Shaping a nanobody against an HPr domain-containing protein

The site on this HPr domain-containing protein from Oceanospirillum poses a mixed chemical problem. Its helices expose greasy leucine and methionine side chains, while the neighboring loops present serines, backbone amides and positive charges. A binder has to cover the nonpolar surface and also compensate any polar groups that it takes out of water.

Target sequence: MLDFTVMVTNSKGFHLRPASQLLQLVSKLEATVTLRHPASGRKADCRNMMALMLMSSPKDTEFVIEVMAECEAHELAAKAQIIKLFDNGFNEHS

Starting nanobody (VHH) sequence: EVQLVESGGGLVQPGRSLTLSCAASGFISSASIHGWYRQAPGKQRELVAAIQEGLAANADSVKGRFTISRDNAKNSIYLQMNSLRPEDTALYYCARIRFRGGRLTADVWGQGTQVTVSS

Predicted complex (target, then binder):
Amino acid sequence: MLDFTVMVTNSKGFHLRPASQLLQLVSKLEATVTLRHPASGRKADCRNMMALMLMSSPKDTEFVIEVMAECEAHELAAKAQIIKLFDNGFNEHS
Amino acid sequence: EVQLVESGGGLVQPGRSLTLSCAASGFISSASIHGWYRQAPGKQRELVAAIQEGLAANADSVKGRFTISRDNAKNSIYLQMNSLRPEDTALYYCARIRFRGGRLTADVWGQGTQVTVSS
Repeated sequence: MLDFTVMVTNSKGFHLRPASQLLQLVSKLEATVTLRHPASGRKADCRNMMALMLMSSPKDTEFVIEVMAECEAHELAAKAQIIKLFDNGFNEHS
Repeated sequence: EVQLVESGGGLVQPGRSLTLSCAASGFISSASIHGWYRQAPGKQRELVAAIQEGLAANADSVKGRFTISRDNAKNSIYLQMNSLRPEDTALYYCARIRFRGGRLTADVWGQGTQVTVSS
């Protein structure tokens, strides 16, 4: 298992559209991925669209991503892709 | 101030369909989350479907059977319920959901509309 912090950088925040993009990315991974909001203690399985929608949060929210896969190489690959999605603001400009 | 009014509930046989409607009396932003909750006798209220900006999600218990939709021209939210089962019997509420205090909570509720699925 691997965990790491990500931040919501896009101006509209994490809502259903970013949640859908995270779900789509995770669906291609050979890994179990959990999104956690440490401040509230809430968490969501990233393959569950309802759970992700309920994690909706504004810009500058920090989440912890937990990744579990068969091997470390798969966990590191998942981490790199998830970090890129968050760093790119879910491909939403500004 | 937003007010929500549900309609379309009733008594139906298993396997049949119903469409629930939720009319809003004020502006509903596409960025707002709207959902349908249900409460069966002796159970807690549970979220079964939600919509934001045309993206929809369903609880696992109703996935593939219920579809939430929005009609902006009519300022309304709908729940299409197909293949109804006795366990879907509940009081159904339309709600607006807001982010407050680090969590999503319903802050506007309708009065509810009863759905009873029985042979």

Residues are numbered sequentially along each chain, not by an antibody scheme. All structures and outcomes here are computed rather than measured, so real binding may differ. Each trial is made from, and compared with, the best design so far, called the reference.

Trial 1. Gln52Tyr, in the binder's CDR2 loop, leaves predicted affinity about the same. Glutamine rests against target Leu16 and hydrogen bonds to its backbone. Tyrosine keeps the packing but loses the bond, and binder Phe99 loses contact with target Ser57. The ring's larger surface may offset these losses. The starting design remains the reference.

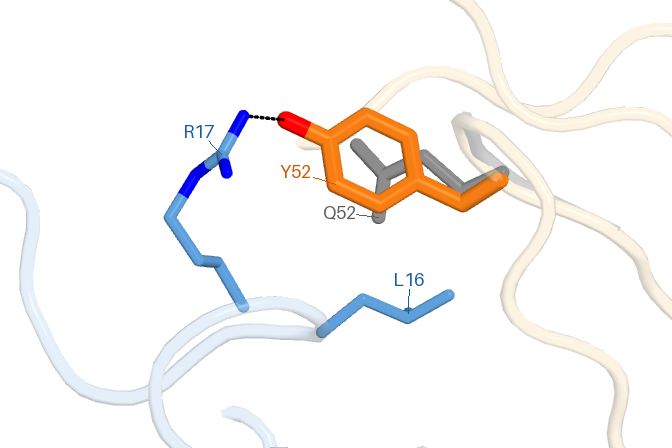
Gln52Tyr near target Leu16 and Arg17, with the old binder laid onto the new pose, the old side chain gray, the new one orange and target residues blue. Throughout, dashed lines are the polar contacts of just the one model drawn; the description keeps to bonds found in a majority of the models.

Trial 2. Gln52Asn with Phe99Leu, in CDR3, gives a poorer predicted binder. The variant cannot be placed reliably on the target. Asparagine may be too short to reach the backbone of target Leu16, and leucine may cover less of target Ser56, Ser57 and Pro58 than phenylalanine does, but the effects cannot be separated.

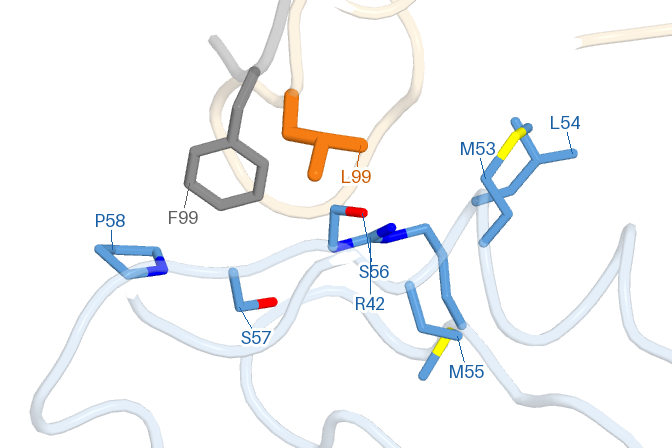
Phe99Leu laid onto the earlier pose, near target Ser56, Ser57 and Pro58.

Trial 3. With Ile33Val in CDR1 and Ala57Leu in CDR2, predicted binding is weaker. In the reference, binder Ile33 only grazes target Met53, while Ala57 sits against target Met49 and Met50. No dependable arrangement emerges for the variant. Crowding by the larger leucine is plausible, although the valine could also contribute.

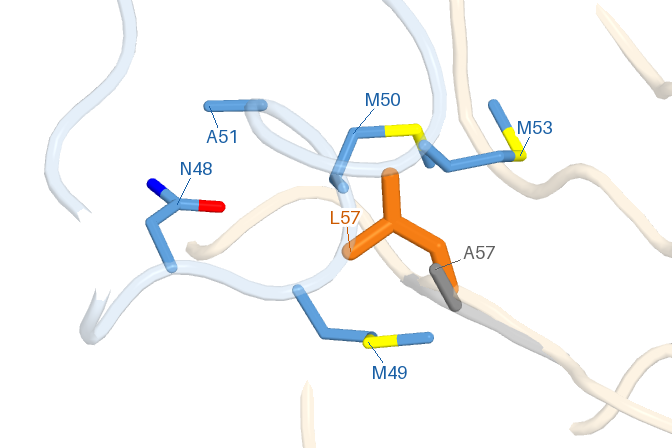
Ala57Leu laid onto the earlier pose, beside target Met49, Met50 and Met53.

Trial 4. Phe99Arg makes little difference to predicted affinity and is not kept. Packing against target Ser56, Ser57 and Pro58 gives way to hydrogen bonds with Ser56 and the backbone of target Lys12 and Ser57. Binder Arg103 also comes near the like charge of target Arg42. In this setting, the gains and losses appear to balance.

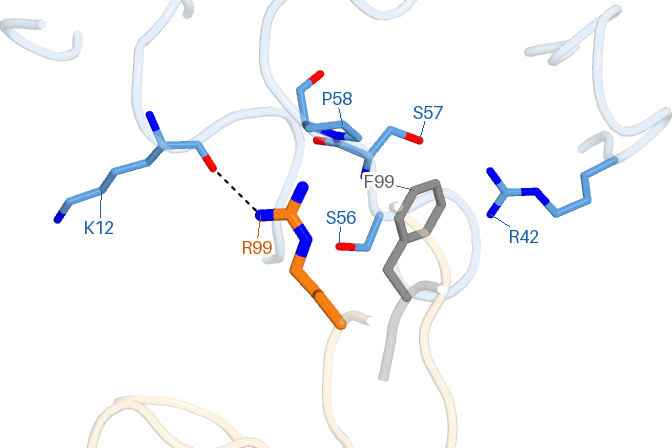
Phe99Arg with target Lys12, Arg42, Ser56, Ser57 and Pro58.

Trial 5. Glu53Arg in CDR2 and Arg103Leu in CDR3 together decrease predicted affinity. Neither original residue touches the target consistently, and the variant's placement is uncertain, so contacts do not explain the result.

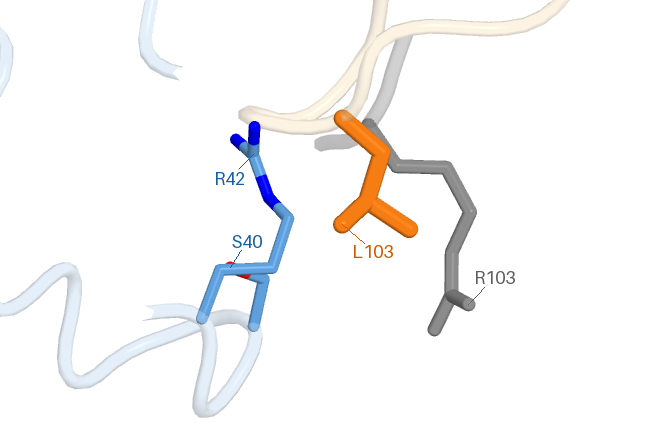
Arg103Leu laid onto the earlier pose, near target Ser40 and Arg42.

Trial 6. Ile51Val, in CDR2, yields a comparable predicted binder, and the reference stands. Either side chain merely brushes target Leu16, so the smaller one probably gives up little useful surface. Binder Arg103 again approaches target Arg42, without an evident net cost.

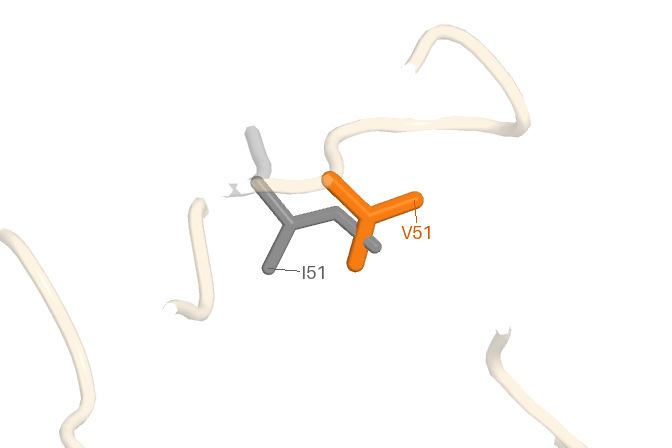
Ile51Val, with no target residue close enough to be drawn.

Trial 7. After Ala50Val, in CDR2, predicted binding is essentially unchanged. Alanine lies against target Met53, and valine reaches target Met50 as well. Binder Gly102 gains a backbone hydrogen bond with target Ser57, while binder Phe99 loses its contact there. The position seems to have room for a little more bulk without rewarding it, and alanine stays.

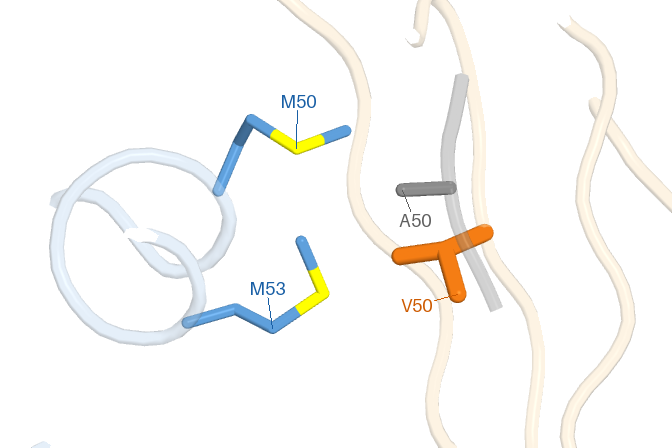
Ala50Val beside target Met50 and Met53.

Trial 8. Ala57Trp weakens predicted binding. Alanine's methyl group fits against target Met49 and Met50, whereas the tryptophan variant has no well-defined position on the target. Methionines often pack well with aromatic rings, so the likely difficulty is lack of space.

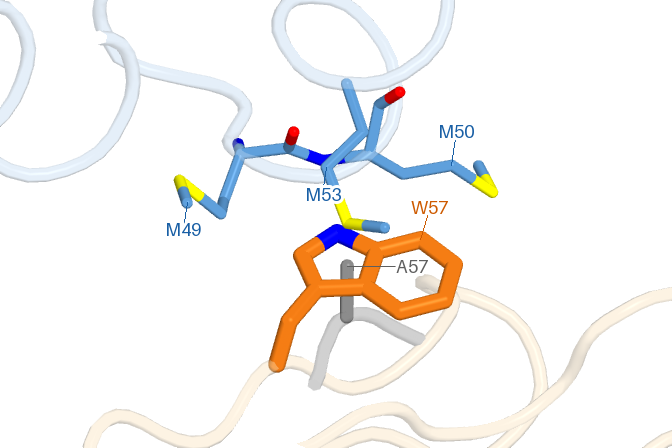
Ala57Trp with target Met49, Met50 and Met53.

Trial 9. Ala57Phe also makes a poorer predicted binder. Alanine's contact with the target methionines again gives way to an uncertain complex. Phenylalanine is smaller than tryptophan but apparently still too large, and the starting design remains the reference.

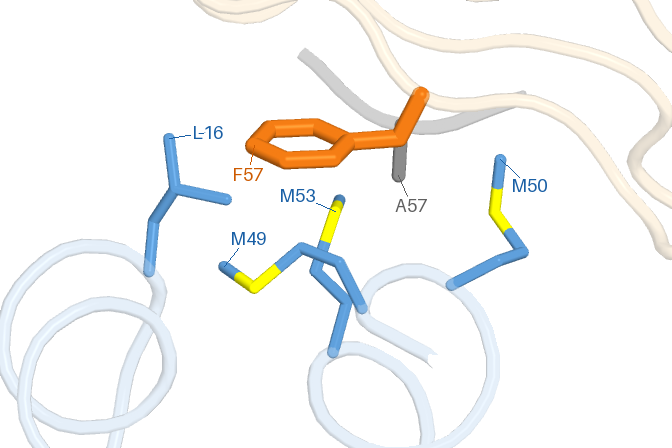
Ala57Phe with target Leu16, Met49, Met50 and Met53.

Trial 10. With Leu104Tyr, in CDR3, predicted affinity increases greatly, and this variant becomes the reference. Leucine touches target Leu54 and Ser56. Tyrosine lies against target His15, Met53 and Ser56 and hydrogen bonds to the Leu16 backbone. A ring tipped with a hydroxyl probably suits this spot because it covers surface while satisfying a polar group. The surroundings adjust too: binder Glu53 forms a salt bridge with target Arg17, and the backbone of binder Gly102 bonds to target Ser56 and the Ser57 backbone. Binder Gln52 and Phe99 lose their packing against target Leu16 and Ser57, respectively.

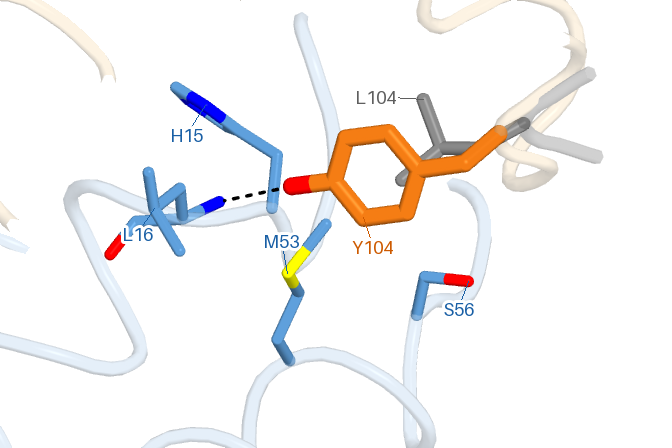
Leu104Tyr among target His15, Leu16, Met53 and Ser56, with the old binder laid onto the new pose.

Trial 11. Leu55Asp, in CDR2, strengthens predicted binding and is carried forward. Leucine leans on target Arg17 and Ser20, while aspartate stays against Ser20 and hydrogen bonds to it. A polar side chain seems a better match for this polar stretch of helix. Binder Gln52 also regains its packing with target Leu16, and binder Tyr104 adds a bond to the backbone of target Met53, although the salt bridge from binder Glu53 disappears.

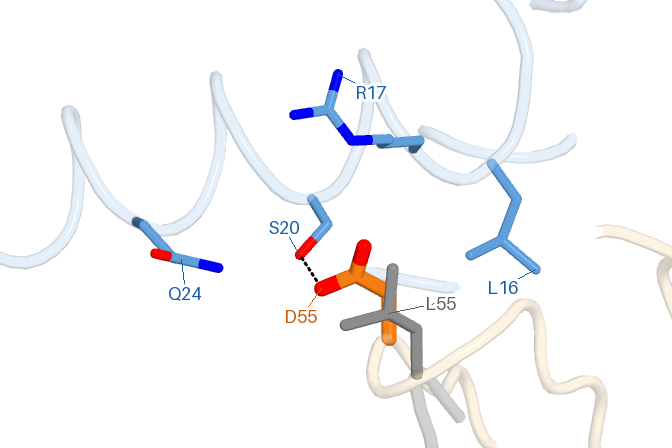
Leu55Asp near target Leu16, Arg17, Ser20 and Gln24.

Trial 12. Phe99Arg, repeated on the present reference, sharply decreases predicted affinity. By now the phenylalanine lies along target Lys12, Gly13, Phe14 and His15 as well as Ser56. Arginine bonds to Ser56 and the backbone of target Lys12, Phe14 and Ser57, but retains packing only with His15. The contacts just gained by binder Gln52 and Tyr104 are lost too. A swap that is neutral in trial 4 is probably costly here because the ring now fits the loop in a way that a flexible, charged chain cannot replace.

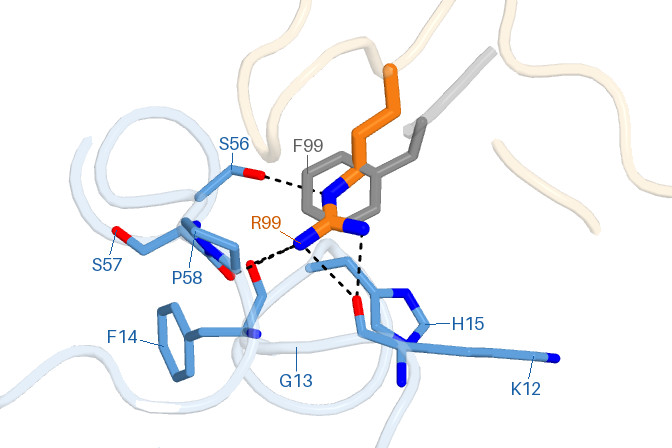
Phe99Arg with target Lys12 to His15 and Ser56 to Pro58.

Trial 13. Gln52Glu and Asp55His together give a better predicted binder, which becomes the reference. Like glutamine, glutamate touches target Leu16 and hydrogen bonds to target His15 and the Arg17 backbone, but its charge adds a salt bridge with target Lys12. Histidine preserves the packing and hydrogen bond with target Ser20 and also reaches Arg17. This trial alone cannot assign the gain to either mutation.

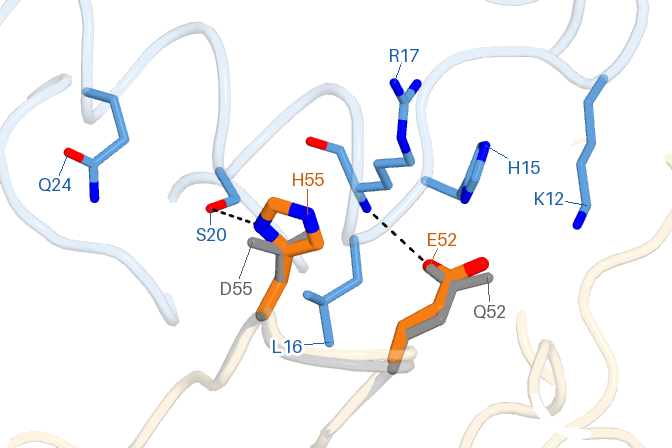
Gln52Glu and Asp55His with target Lys12, His15, Leu16, Arg17 and Ser20.

Trial 14. Tyr104Leu restores the original residue, and predicted binding is much weaker. Leucine still meets target Met53 and Ser56, but loses the contact with His15 and the bonds to the Leu16 and Met53 backbone. Binder Gly102 also loses its bond to target Ser56. Tyrosine is retained, and appears both to bridge separate target segments and to support its own loop.

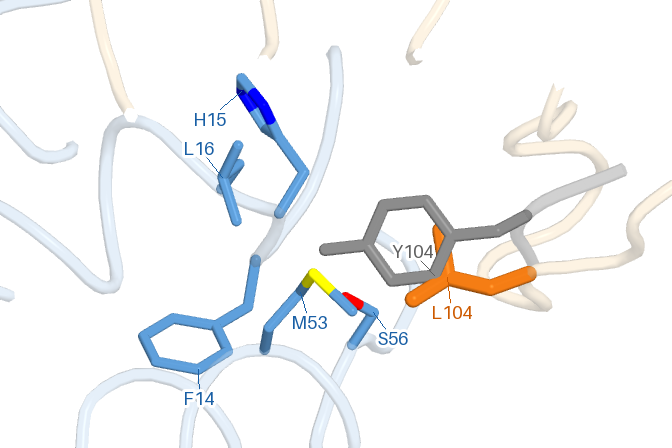
Tyr104Leu among target Phe14, His15, Leu16, Met53 and Ser56.

Trial 15. His55Asp leaves predicted affinity about level, so histidine stays. Aspartate gives up the contact with target Arg17 but keeps the packing and hydrogen bond at Ser20. Since this variant still carries binder Glu52, the gain in trial 13 most likely comes from Gln52Glu and its salt bridge.

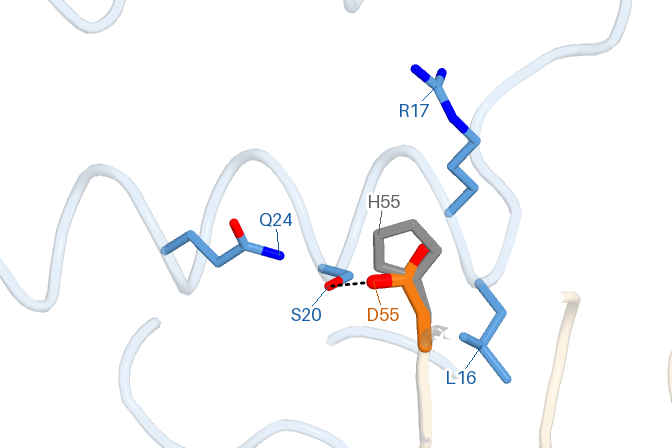
His55Asp near target Leu16, Arg17, Ser20 and Gln24.

Trial 16. Ala57Ile produces a far poorer predicted binder. With a branched side chain replacing the methyl group beside target Met49 and Met50, the binder can no longer be positioned with confidence. Every larger residue tried here points the same way, suggesting that the two proteins approach too closely to admit bulk.

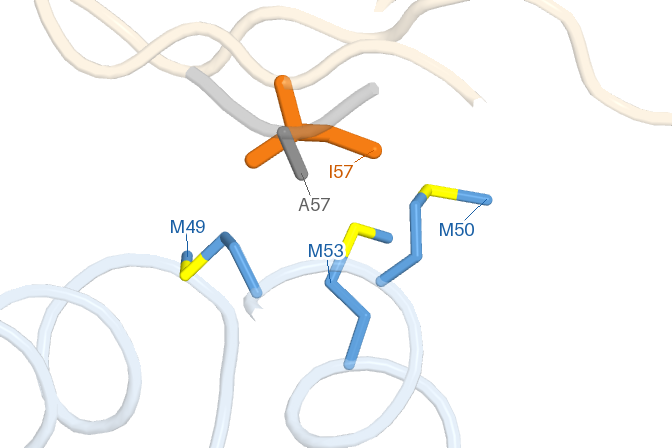
Ala57Ile beside target Met49, Met50 and Met53.

Trial 17. Asn58Tyr, in CDR2, has no clear effect on predicted binding and is set aside. Both residues only skim target Met50, so the ring seems to find little to cover. Elsewhere, binder His55 gains contact with target Leu16, while binder Phe99 leaves target Gly13, and the bonds to the backbone of target Arg17 and Met53 drop out.

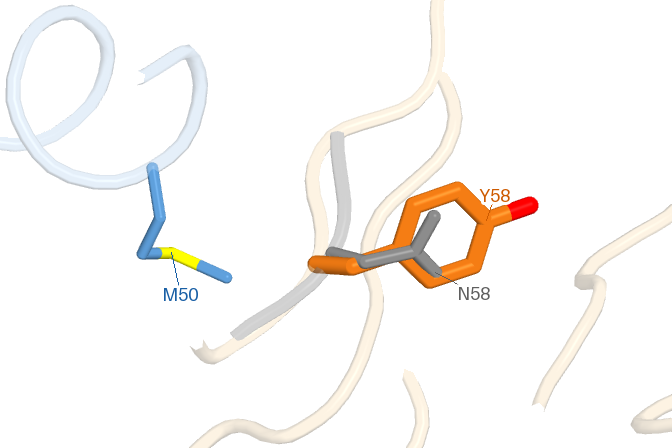
Asn58Tyr near target Met50.

Trial 18. When Asn58Met is combined with Gly102Asn, in CDR3, predicted affinity decreases greatly. Binder position 58 remains marginal to target Met50. Glycine's backbone bonds with target Ser56 and Ser57 vanish, leaving asparagine in faint contact with Ser56 and Pro58, and binder Phe99 comes away from target Lys12, Gly13 and Phe14. New contacts from binder His55 to target Leu16 and from Tyr104 to Ser56 do not compensate. The loop may need glycine's backbone freedom, though neither mutation is tested alone.

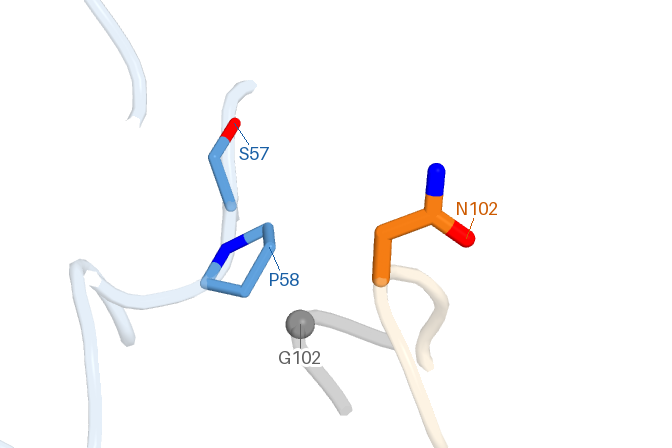
Gly102Asn beside target Ser57 and Pro58.

Trial 19. Gly102Tyr with Tyr104Leu makes predicted binding far weaker. The new tyrosine touches target His37, Ser57, Pro58 and Thr61, and its backbone bonds to target Arg42, but glycine's bonds are gone. Binder Leu104 retains only packing with target Met53, and binder Phe99 again leaves target Lys12 to Phe14. Tyr104Leu is very costly by itself, so the effect of Gly102Tyr is unclear, except that its new contacts do not rescue the design.

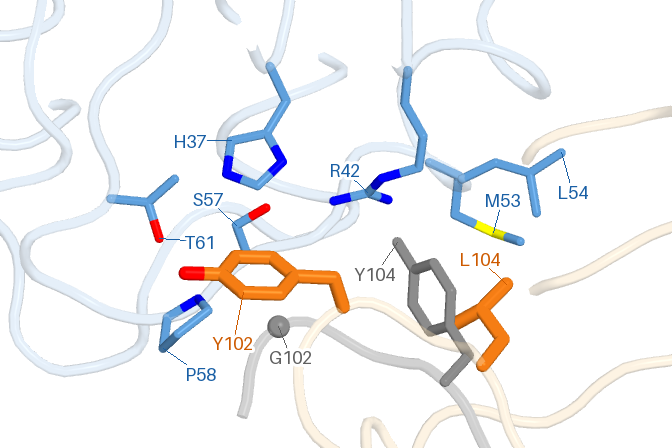
Gly102Tyr and Tyr104Leu near target His37, Arg42, Met53, Ser57, Pro58 and Thr61, with the old binder laid onto the new pose.

The best design overall comes from trial 13. It carries Gln52Glu, Leu55His and Leu104Tyr, has a confidently modelled interface, and is a far better predicted binder than the start.

Final sequence: EVQLVESGGGLVQPGRSLTLSCAASGFISSASIHGWYRQAPGKQRELVAAIEEGHAANADSVKGRFTISRDNAKNSIYLQMNSLRPEDTALYYCARIRFRGGRYTADVWGQGTQVTVSS

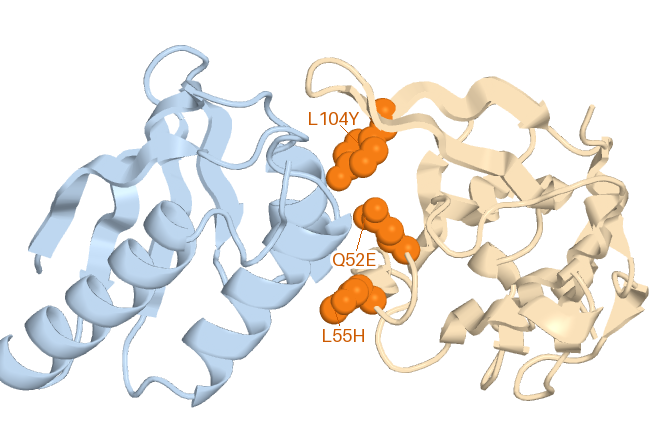
The final complex, with the target pale blue, the binder pale orange and side chains that differ from the start shown as orange spheres.

In CDR3, the predictions most clearly favor tyrosine at binder position 104, where it packs among target His15, Met53 and Ser56 and bonds to the target backbone. Alongside it, they favor phenylalanine at 99 to cover the target loop from Lys12 to His15, and probably glycine at 102 for backbone bonds with target Ser56 and Ser57.

In CDR2, they favor an acidic residue at 52 facing target Lys12, and a hydrogen-bonding residue at 55, either histidine or aspartate, for target Ser20. The target's methionine patch is covered by binder Ala50, Ala57 and framework Leu47, with framework Asp60 bonding to target Asn48 nearby. Position 50 tolerates valine, but 57 is best kept small. The predictions argue against bulk at 57, leucine at 104, and trading the ring at 99 for arginine once it lies along the target loop.